Designing a minibinder against aspartate kinase

The surface this binder covers, on aspartate kinase from Terrabacteria group bacterium ANGP1, consists of an exposed strand edge, a largely hydrophobic sheet face and a loop carrying aromatic residues. The 72-residue minibinder pairs its first strand with that edge and lays its helix across the face. No experiment stands behind these structures or binding outcomes; all are predictions.

Target sequence: MRVALHPAAVVRARVPATLERSLQSALGAVYAPFFTVRGPDVLVVTLQETEWMRLAARFSSAAVERGLRLISIDEAPPDPAFVNRLARVVAAAGVPASTFPAFYRDHLVVPAEHAQRCLDTVLQLGIET

Starting binder: GRYIYLFRDENRSRIYVVIIEEDEDGEIDVTVRPSDDEELDEEEEEELRILLEKMKAAAKNIIEWFKRVASR

Predicted complex (target, then binder):
């Protein structure tokens, strides 16, 4: 299990769901990690700030939360419940993180002021597993 | 409700789609597929089965997170 705190700043943008096709088209050129969740009215995309800045003029109506950081976990235990344990352990440490499971990795997105505490918490979980 | 989690991580050029449906009783149904219609090889099929089990475990947390963030 390898844990990395990415150096790049991350943002969270809330976009009207009516713009889903436009956003998905633009994300086709984004090779840095991104995570999008769509509900009935709103689509929330989480991605590197530099990638968002390339898109921002096309999505001027978006509400943007800045100052986030990405933590990635490689070679996590194959146990499907690991992601839930990760979320519980981080929450118990008082860290307001979002957890995004992915193909080969699990990711956490966290406000920058909590990033070191989040990283330390995840590293400790890796020692115990 | 119906929620769509779509992501790309650094290890693959493909975008993956996770469809999460929650009924009135709180029961969760999850579907996982790549965003394109390109053919899957045997390793990708096995990897998607593993991803499906992971997403079934995570789905409720994703929905709860989305509801908090979208309401701001």
């Amino acid at each position: 299990m390898r844990v990395a705190l990415h150096p790049a700043a991350v943002v969270r943008a809330r976009v009207p769901a009516t713009l889903e096709r436009s956003l998905q088209s633009a994300l086709g050129a984004v090779y840095a990690p991104f995570f999008t969740v769509r509900g009935p009215d709103v689509l929330v995309v989480t991605l590197q700030e530099t990638e968002w800045m390339r898109l921002a003029a096309r999505f001027s109506s978006a509400a943007v939360e800045r100052g986030l950081r990405l933590i990635s976990i490689d070679e996590a235990p194959p146990d499907p419940a690991f992601v839930n344990r990760l979320a519980r352990v981080v929450a118990a440490a008082g860290v307001p993180a979002s957890t995004f499971p992915a193909f080969y990795r699990d990711h956490l997105v966290v406000p920058a002021e909590h990033a070191q505490r989040c990283l330390d918490t995840v590293l400790q979980l890796g020692i115990e597993t | 409700g119906r929620y769509i989690y779509l992501f790309r991580d650094e290890n693959r050029s493909r975008i993956y789609v996770v469809i999460i449906e929650e009924d009135e009783d709180g029961e969760i149904d999850v579907t996982v597929r790549p965003s394109d219609d390109e053919e899957l090889d045997e390793e990708e099929e096995e990897e998607l089965r593993i991803l499906l089990e992971k997403m079934k475990a995570a789905a409720k947390n994703i929905i709860e997170w989305f509801k908090r963030v979208a309401s701001r």

Each round makes replacements in the best binder so far, called the reference.

1. Does the N11->I, E47->P variant bind more tightly or more loosely than the starting design? Neither; it is predicted to bind about as well and is not kept. Loop residue 11 leaves target Y104, while proline in the helix still touches target F103 and Y104 but lacks glutamate's hydrogen bond to Y104. Those lost links seem dispensable.

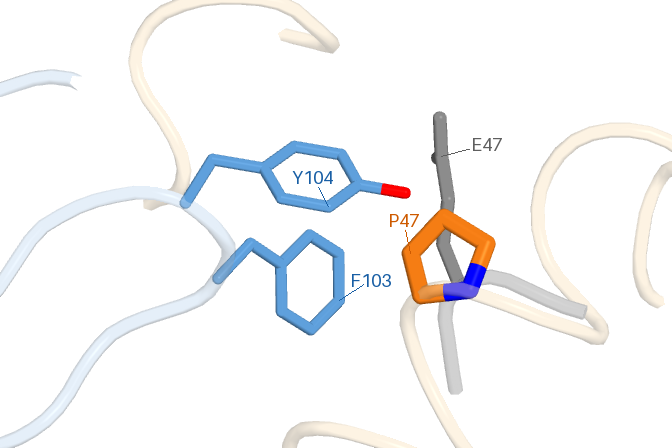
E47->P beside target F103 and Y104, with the old side chain gray, the new one orange and target residues blue. Each close-up shows one of several predicted models, with close polar atoms joined by dashes; some don't hold up in repeat predictions, and the text doesn't count them.

2. After I4->W and K54->W, how well does the binder bind? Less well, by prediction, so the reference stays. Strand position 4 keeps its contacts with target R38. In the helix, tryptophan touches target A76, V83 and D106 but forfeits lysine's salt bridge to D106 and hydrogen bonds to the backbone of A102 and R105, the likelier cause.

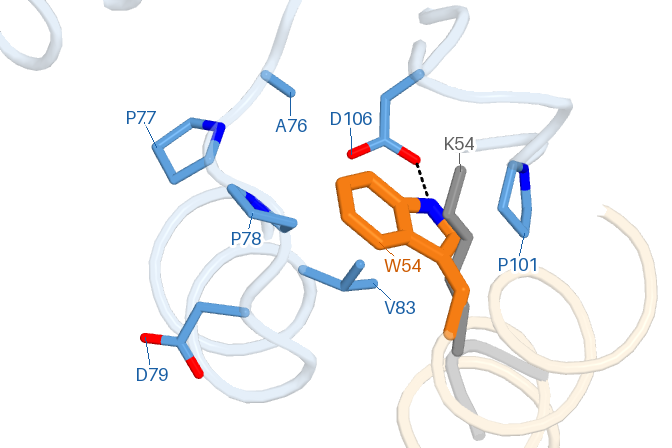
K54->W near target A76, V83, P101 and D106.

3. Does the I62->D, W65->M variant lose or gain affinity? It loses a great deal of predicted affinity and is dropped. Helix residue I62 rests against target V37 and P101, whereas aspartate only grazes T99 and P101. Methionine retains just target S98 from tryptophan's broad footprint. Putting a charge on this hydrophobic face is plausibly costly, though neither replacement is tested alone.

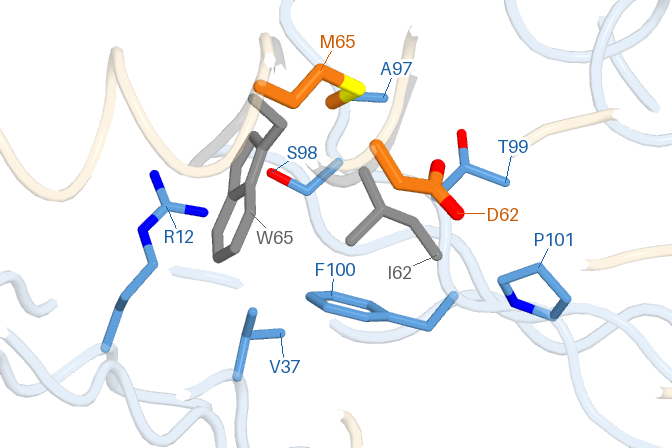
I62->D and W65->M near target V37, S98, T99, F100 and P101.

4. Is binding preserved with L6->M? Preserved and improved in the prediction, so this becomes the reference. The strand residue keeps its contact with target Q24 and its backbone pairing with T36, adds a backbone hydrogen bond to T36 and leaves F34. Flexible methionine may let the strand settle differently, but these contacts do not clearly explain the gain.

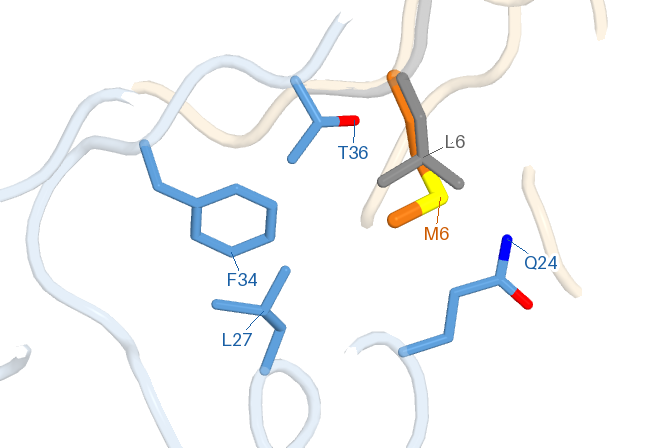
L6->M among target Q24, L27, F34 and T36.

5. Do F7->R and E10->W make binding tighter or looser? Far looser in the model, so neither is kept. Strand residue F7 sits against target F35, A102 and F103. Arginine loses F103 and hydrogen-bonds to target H107 and the P101 backbone, while the loop tryptophan broadens its contacts. A charge may suit F7's nonpolar site poorly, though either replacement could be responsible.

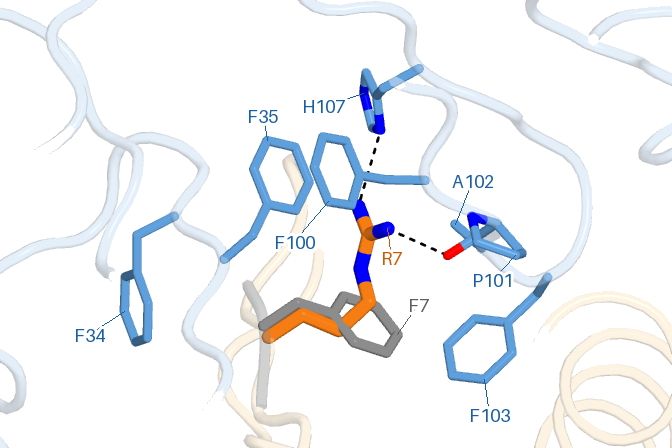
F7->R near target F35, P101, A102, F103 and H107.

6. How well does the binder bind after F7->S and E46->L? It is expected to bind less well, and the reference stands. Small serine reaches only target F35, and binder Y5 loses its packing against target F35 and P101. Helix position 46 gives up only a faint touch on target Y104, which suggests that an underfilled site at 7 matters more.

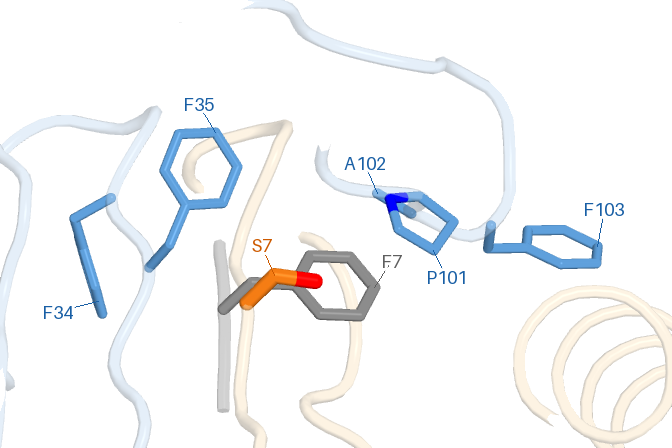
F7->S beside target F35, P101, A102 and F103.

7. Is affinity lost or gained with Y3->E and F66->I? Predicted affinity is lost, and the pair is discarded. Helix residue F66 spans target V37, R38, G39, V42 and V44, while the shorter isoleucine reaches only V37. Strand position 3 also leaves target G39. Removing either ring could leave this patch less well covered.

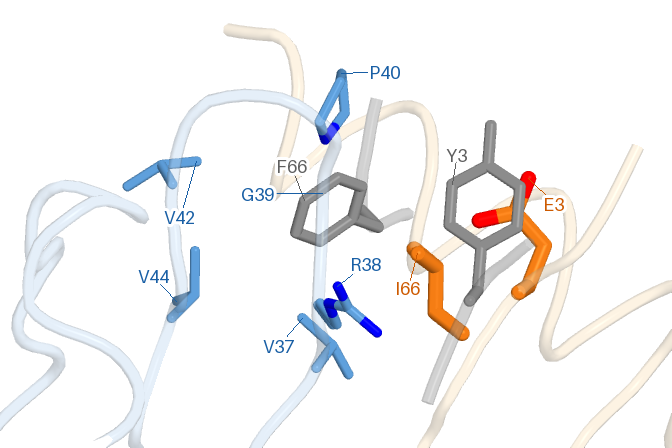
Y3->E and F66->I around target V37, R38, G39, V42 and V44.

8. Is binding preserved with F7->Y and M55->W? No, computed binding is greatly reduced, so the reference stays. Tyrosine keeps target A102 but loses F35 and F103. Helix position 55 still meets target P101, but binder Y5 no longer lies against it. The added hydroxyl, the bulkier tryptophan or both may crowd the site.

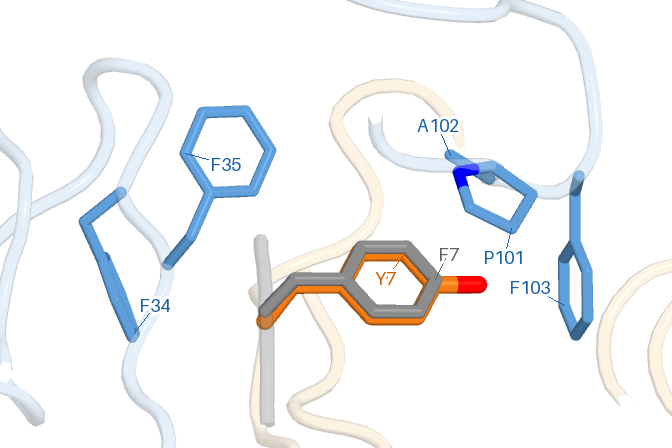
F7->Y near target F35, P101, A102 and F103.

9. Does the N11->R variant bind more tightly or more loosely? Neither, by prediction, and it is not kept. In the reference, this loop asparagine only brushes target R105; the longer arginine lies against target Y104. As in round 1, contact between position 11 and that tyrosine seems to matter little.

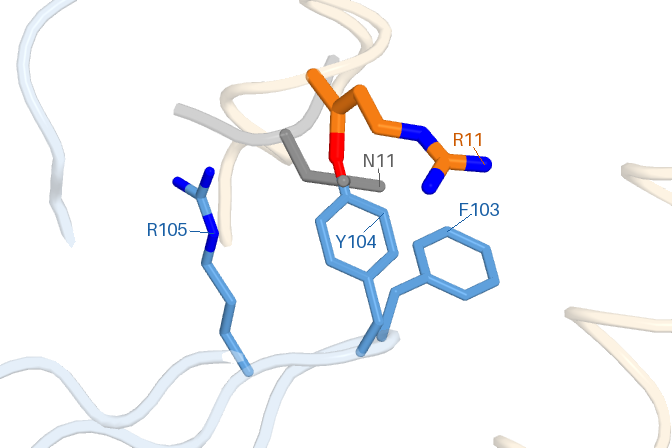
N11->R beside target F103, Y104 and R105.

10. After M6->Q, how well does the binder bind? About as well as before in the model, so methionine stays. Glutamine, similarly long and flexible, hydrogen-bonds to target Q24 where methionine simply leans on it. Backbone pairing with target T36 persists, which may be why a polar side chain is tolerated.

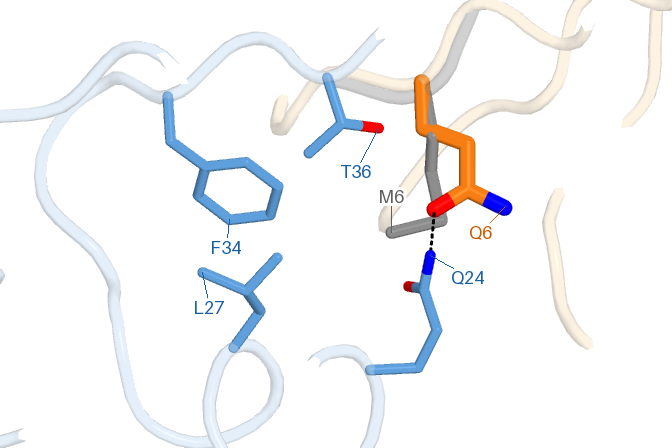
M6->Q among target Q24, L27, F34 and T36.

11. Does the F7->I, E46->I variant lose or gain affinity? It is predicted to lose affinity and is set aside. Position 7 keeps target A102 but loses F35 and F103, while position 46 again has little contact to lose. Binder Y5 also leaves target F35. Hydrophobicity alone seems insufficient at 7, where the flat ring may also support Y5.

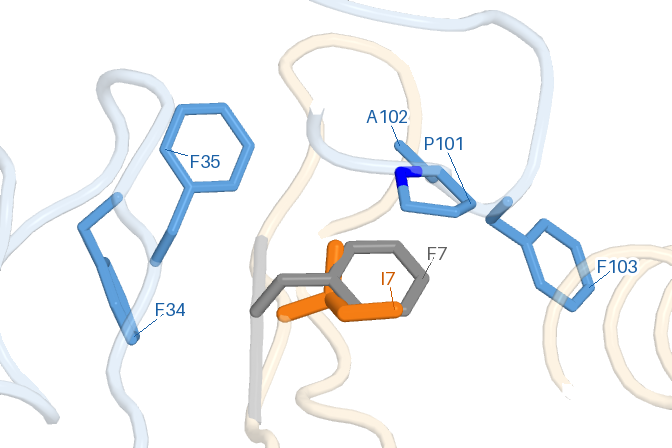
F7->I beside target F35, A102 and F103.

12. Is binding preserved with D9->E and W65->Q? Predicted binding is preserved and improved, and both join M6 in the reference. The longer loop glutamate keeps its hydrogen bond to target H107, adding a salt bridge to R105 and a hydrogen bond to the F103 backbone. Glutamine gives up much of tryptophan's footprint but hydrogen-bonds to the side chain and backbone of target T99. Well-placed polar groups plausibly explain the gain, though the credit cannot be divided.

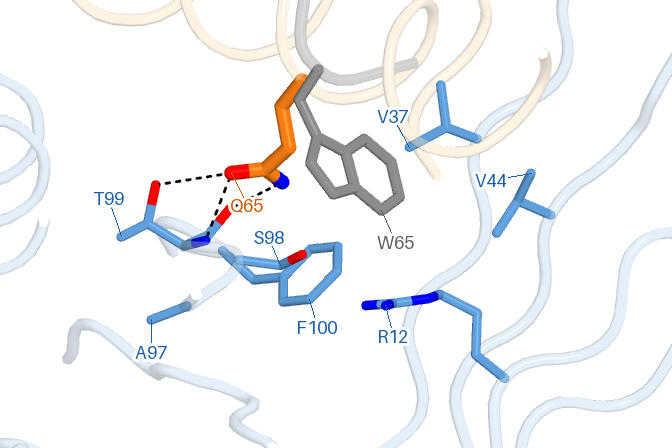
W65->Q near target V37, V44, S98, T99 and F100.

13. Does K54->R make binding tighter or looser? Neither; modelled binding is about the same, and lysine stays. Arginine trades contact with target P101 for P80 but retains the D106 salt bridge and the hydrogen bonds to the A102 and R105 backbone. Alongside round 2, this suggests that a positively charged donor is what counts.

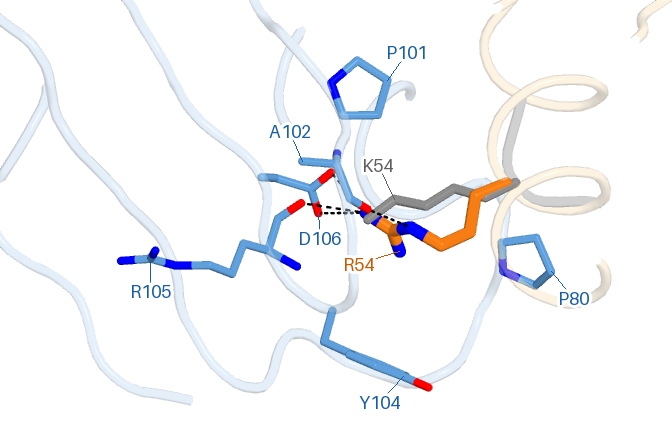
K54->R among target P80, P101, A102, R105 and D106.

14. How well does the binder bind after F66->Y? About as well, by prediction, so phenylalanine remains. Tyrosine covers the same patch, reaches target P40 and hydrogen-bonds to the backbone of G39 and V42. Those bonds may merely repay the cost of taking the hydroxyl out of water.

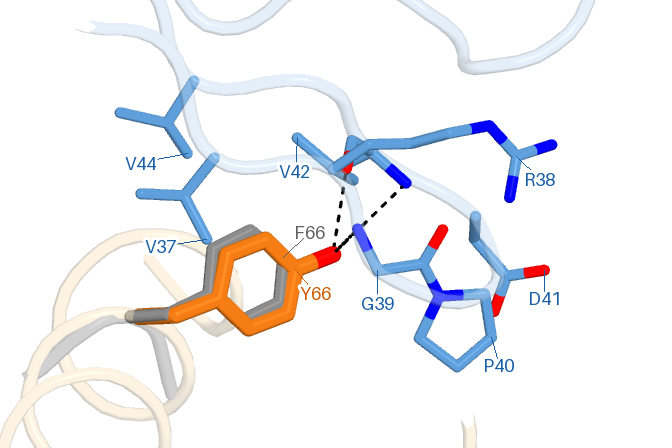
F66->Y near target V37, G39, P40, V42 and V44.

15. Is affinity lost or gained with I4->E and F66->Y? Neither gain nor loss is predicted, and the reference stands. Tyrosine repeats its contacts from round 14. Glutamate loses isoleucine's packing against target R38 and sits near the like charge of target E20, yet backbone pairing with R38 survives. Position 4 appears to work mainly through its backbone.

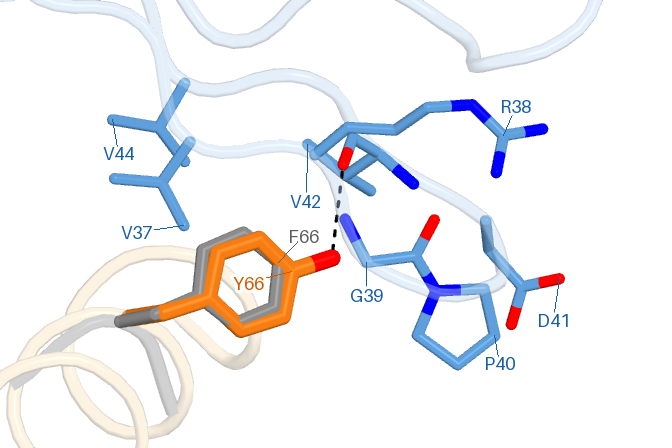
F66->Y beside target V37, R38, G39 and V42.

16. Is binding preserved with E10->I and D37->G? Yes, essentially preserved in the model, and neither is carried forward. Isoleucine exchanges the loop's salt bridge to target R105 for contact with R105 and H107 and a backbone hydrogen bond to R105, perhaps an even trade. Binder loop position 37 has no lasting target contact in either form.

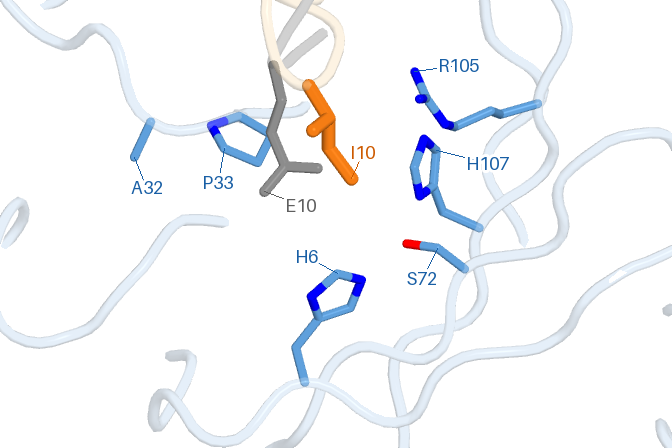
E10->I near target A32, P33, R105 and H107.

17. Does the S13->P variant bind more tightly or more loosely? Neither; it is expected to bind about as well, so serine stays. Neither loop residue engages the target steadily. Binder L48 leaves target F103 and binder L51 leaves target A102, apparently at little cost.

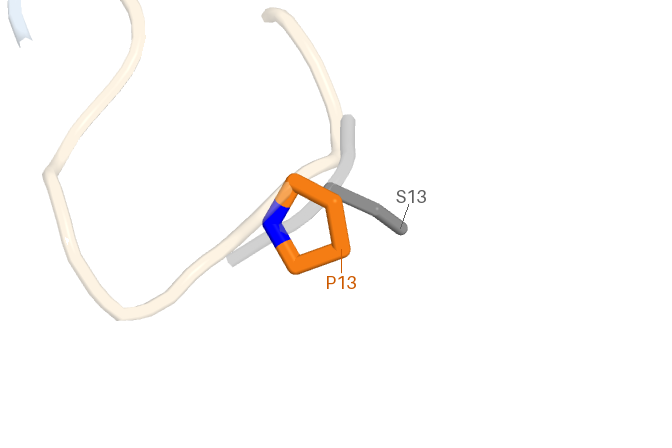
S13->P, with no target residue near enough to be drawn.

18. After M6->L and R12->Y, how well does the binder bind? About as well as before, by prediction, and the reference holds. Leucine keeps the contacts with target Q24 and T36, and the loop tyrosine meets target F103 as arginine does. The contacts do not explain why undoing round 4 carries no evident cost in this combination.

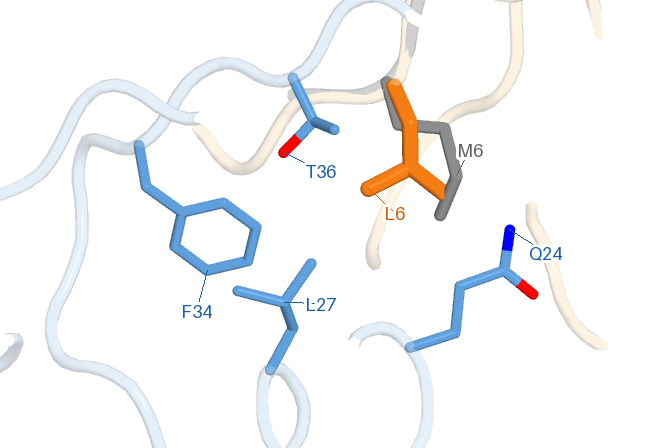
M6->L among target Q24, L27, F34 and T36.

The best design overall comes from round 12 and carries L6->M, D9->E and W65->Q. Its interface is confidently modelled, and it is predicted to bind far better than the start.

Final binder: GRYIYMFREENRSRIYVVIIEEDEDGEIDVTVRPSDDEELDEEEEEELRILLEKMKAAAKNIIEQFKRVASR

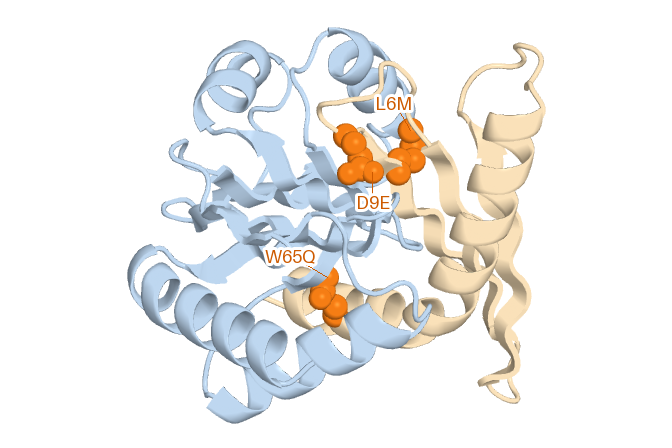
The whole final complex, with the target pale blue, the binder pale orange and side chains that differ from the start as orange spheres.

What does this target want from a binder? The predictions favor a strand whose backbone at positions 4, 6 and 8 pairs with target R38, T36 and F34. Side chains at 4 and 6 have some freedom, with methionine a good choice at 6. Over the hydrophobic face, they favor keeping binder Y5, phenylalanine at 7, nonpolar I62 and an aromatic ring at 66. Every variant lacking F7 fares worse, although each carries another replacement too.

Among polar contacts, the predictions favor lysine or arginine at 54 facing target D106, and glutamate at 9 reaching target R105 and H107 together with glutamine at 65 bonding to target T99. Binder loop positions 11 to 13 tolerate the replacements tried. On the evidence of paired replacements, the things to avoid are charge at 7 or 62, smaller side chains at 3, 7 or 66, and tryptophan at 54 or 55.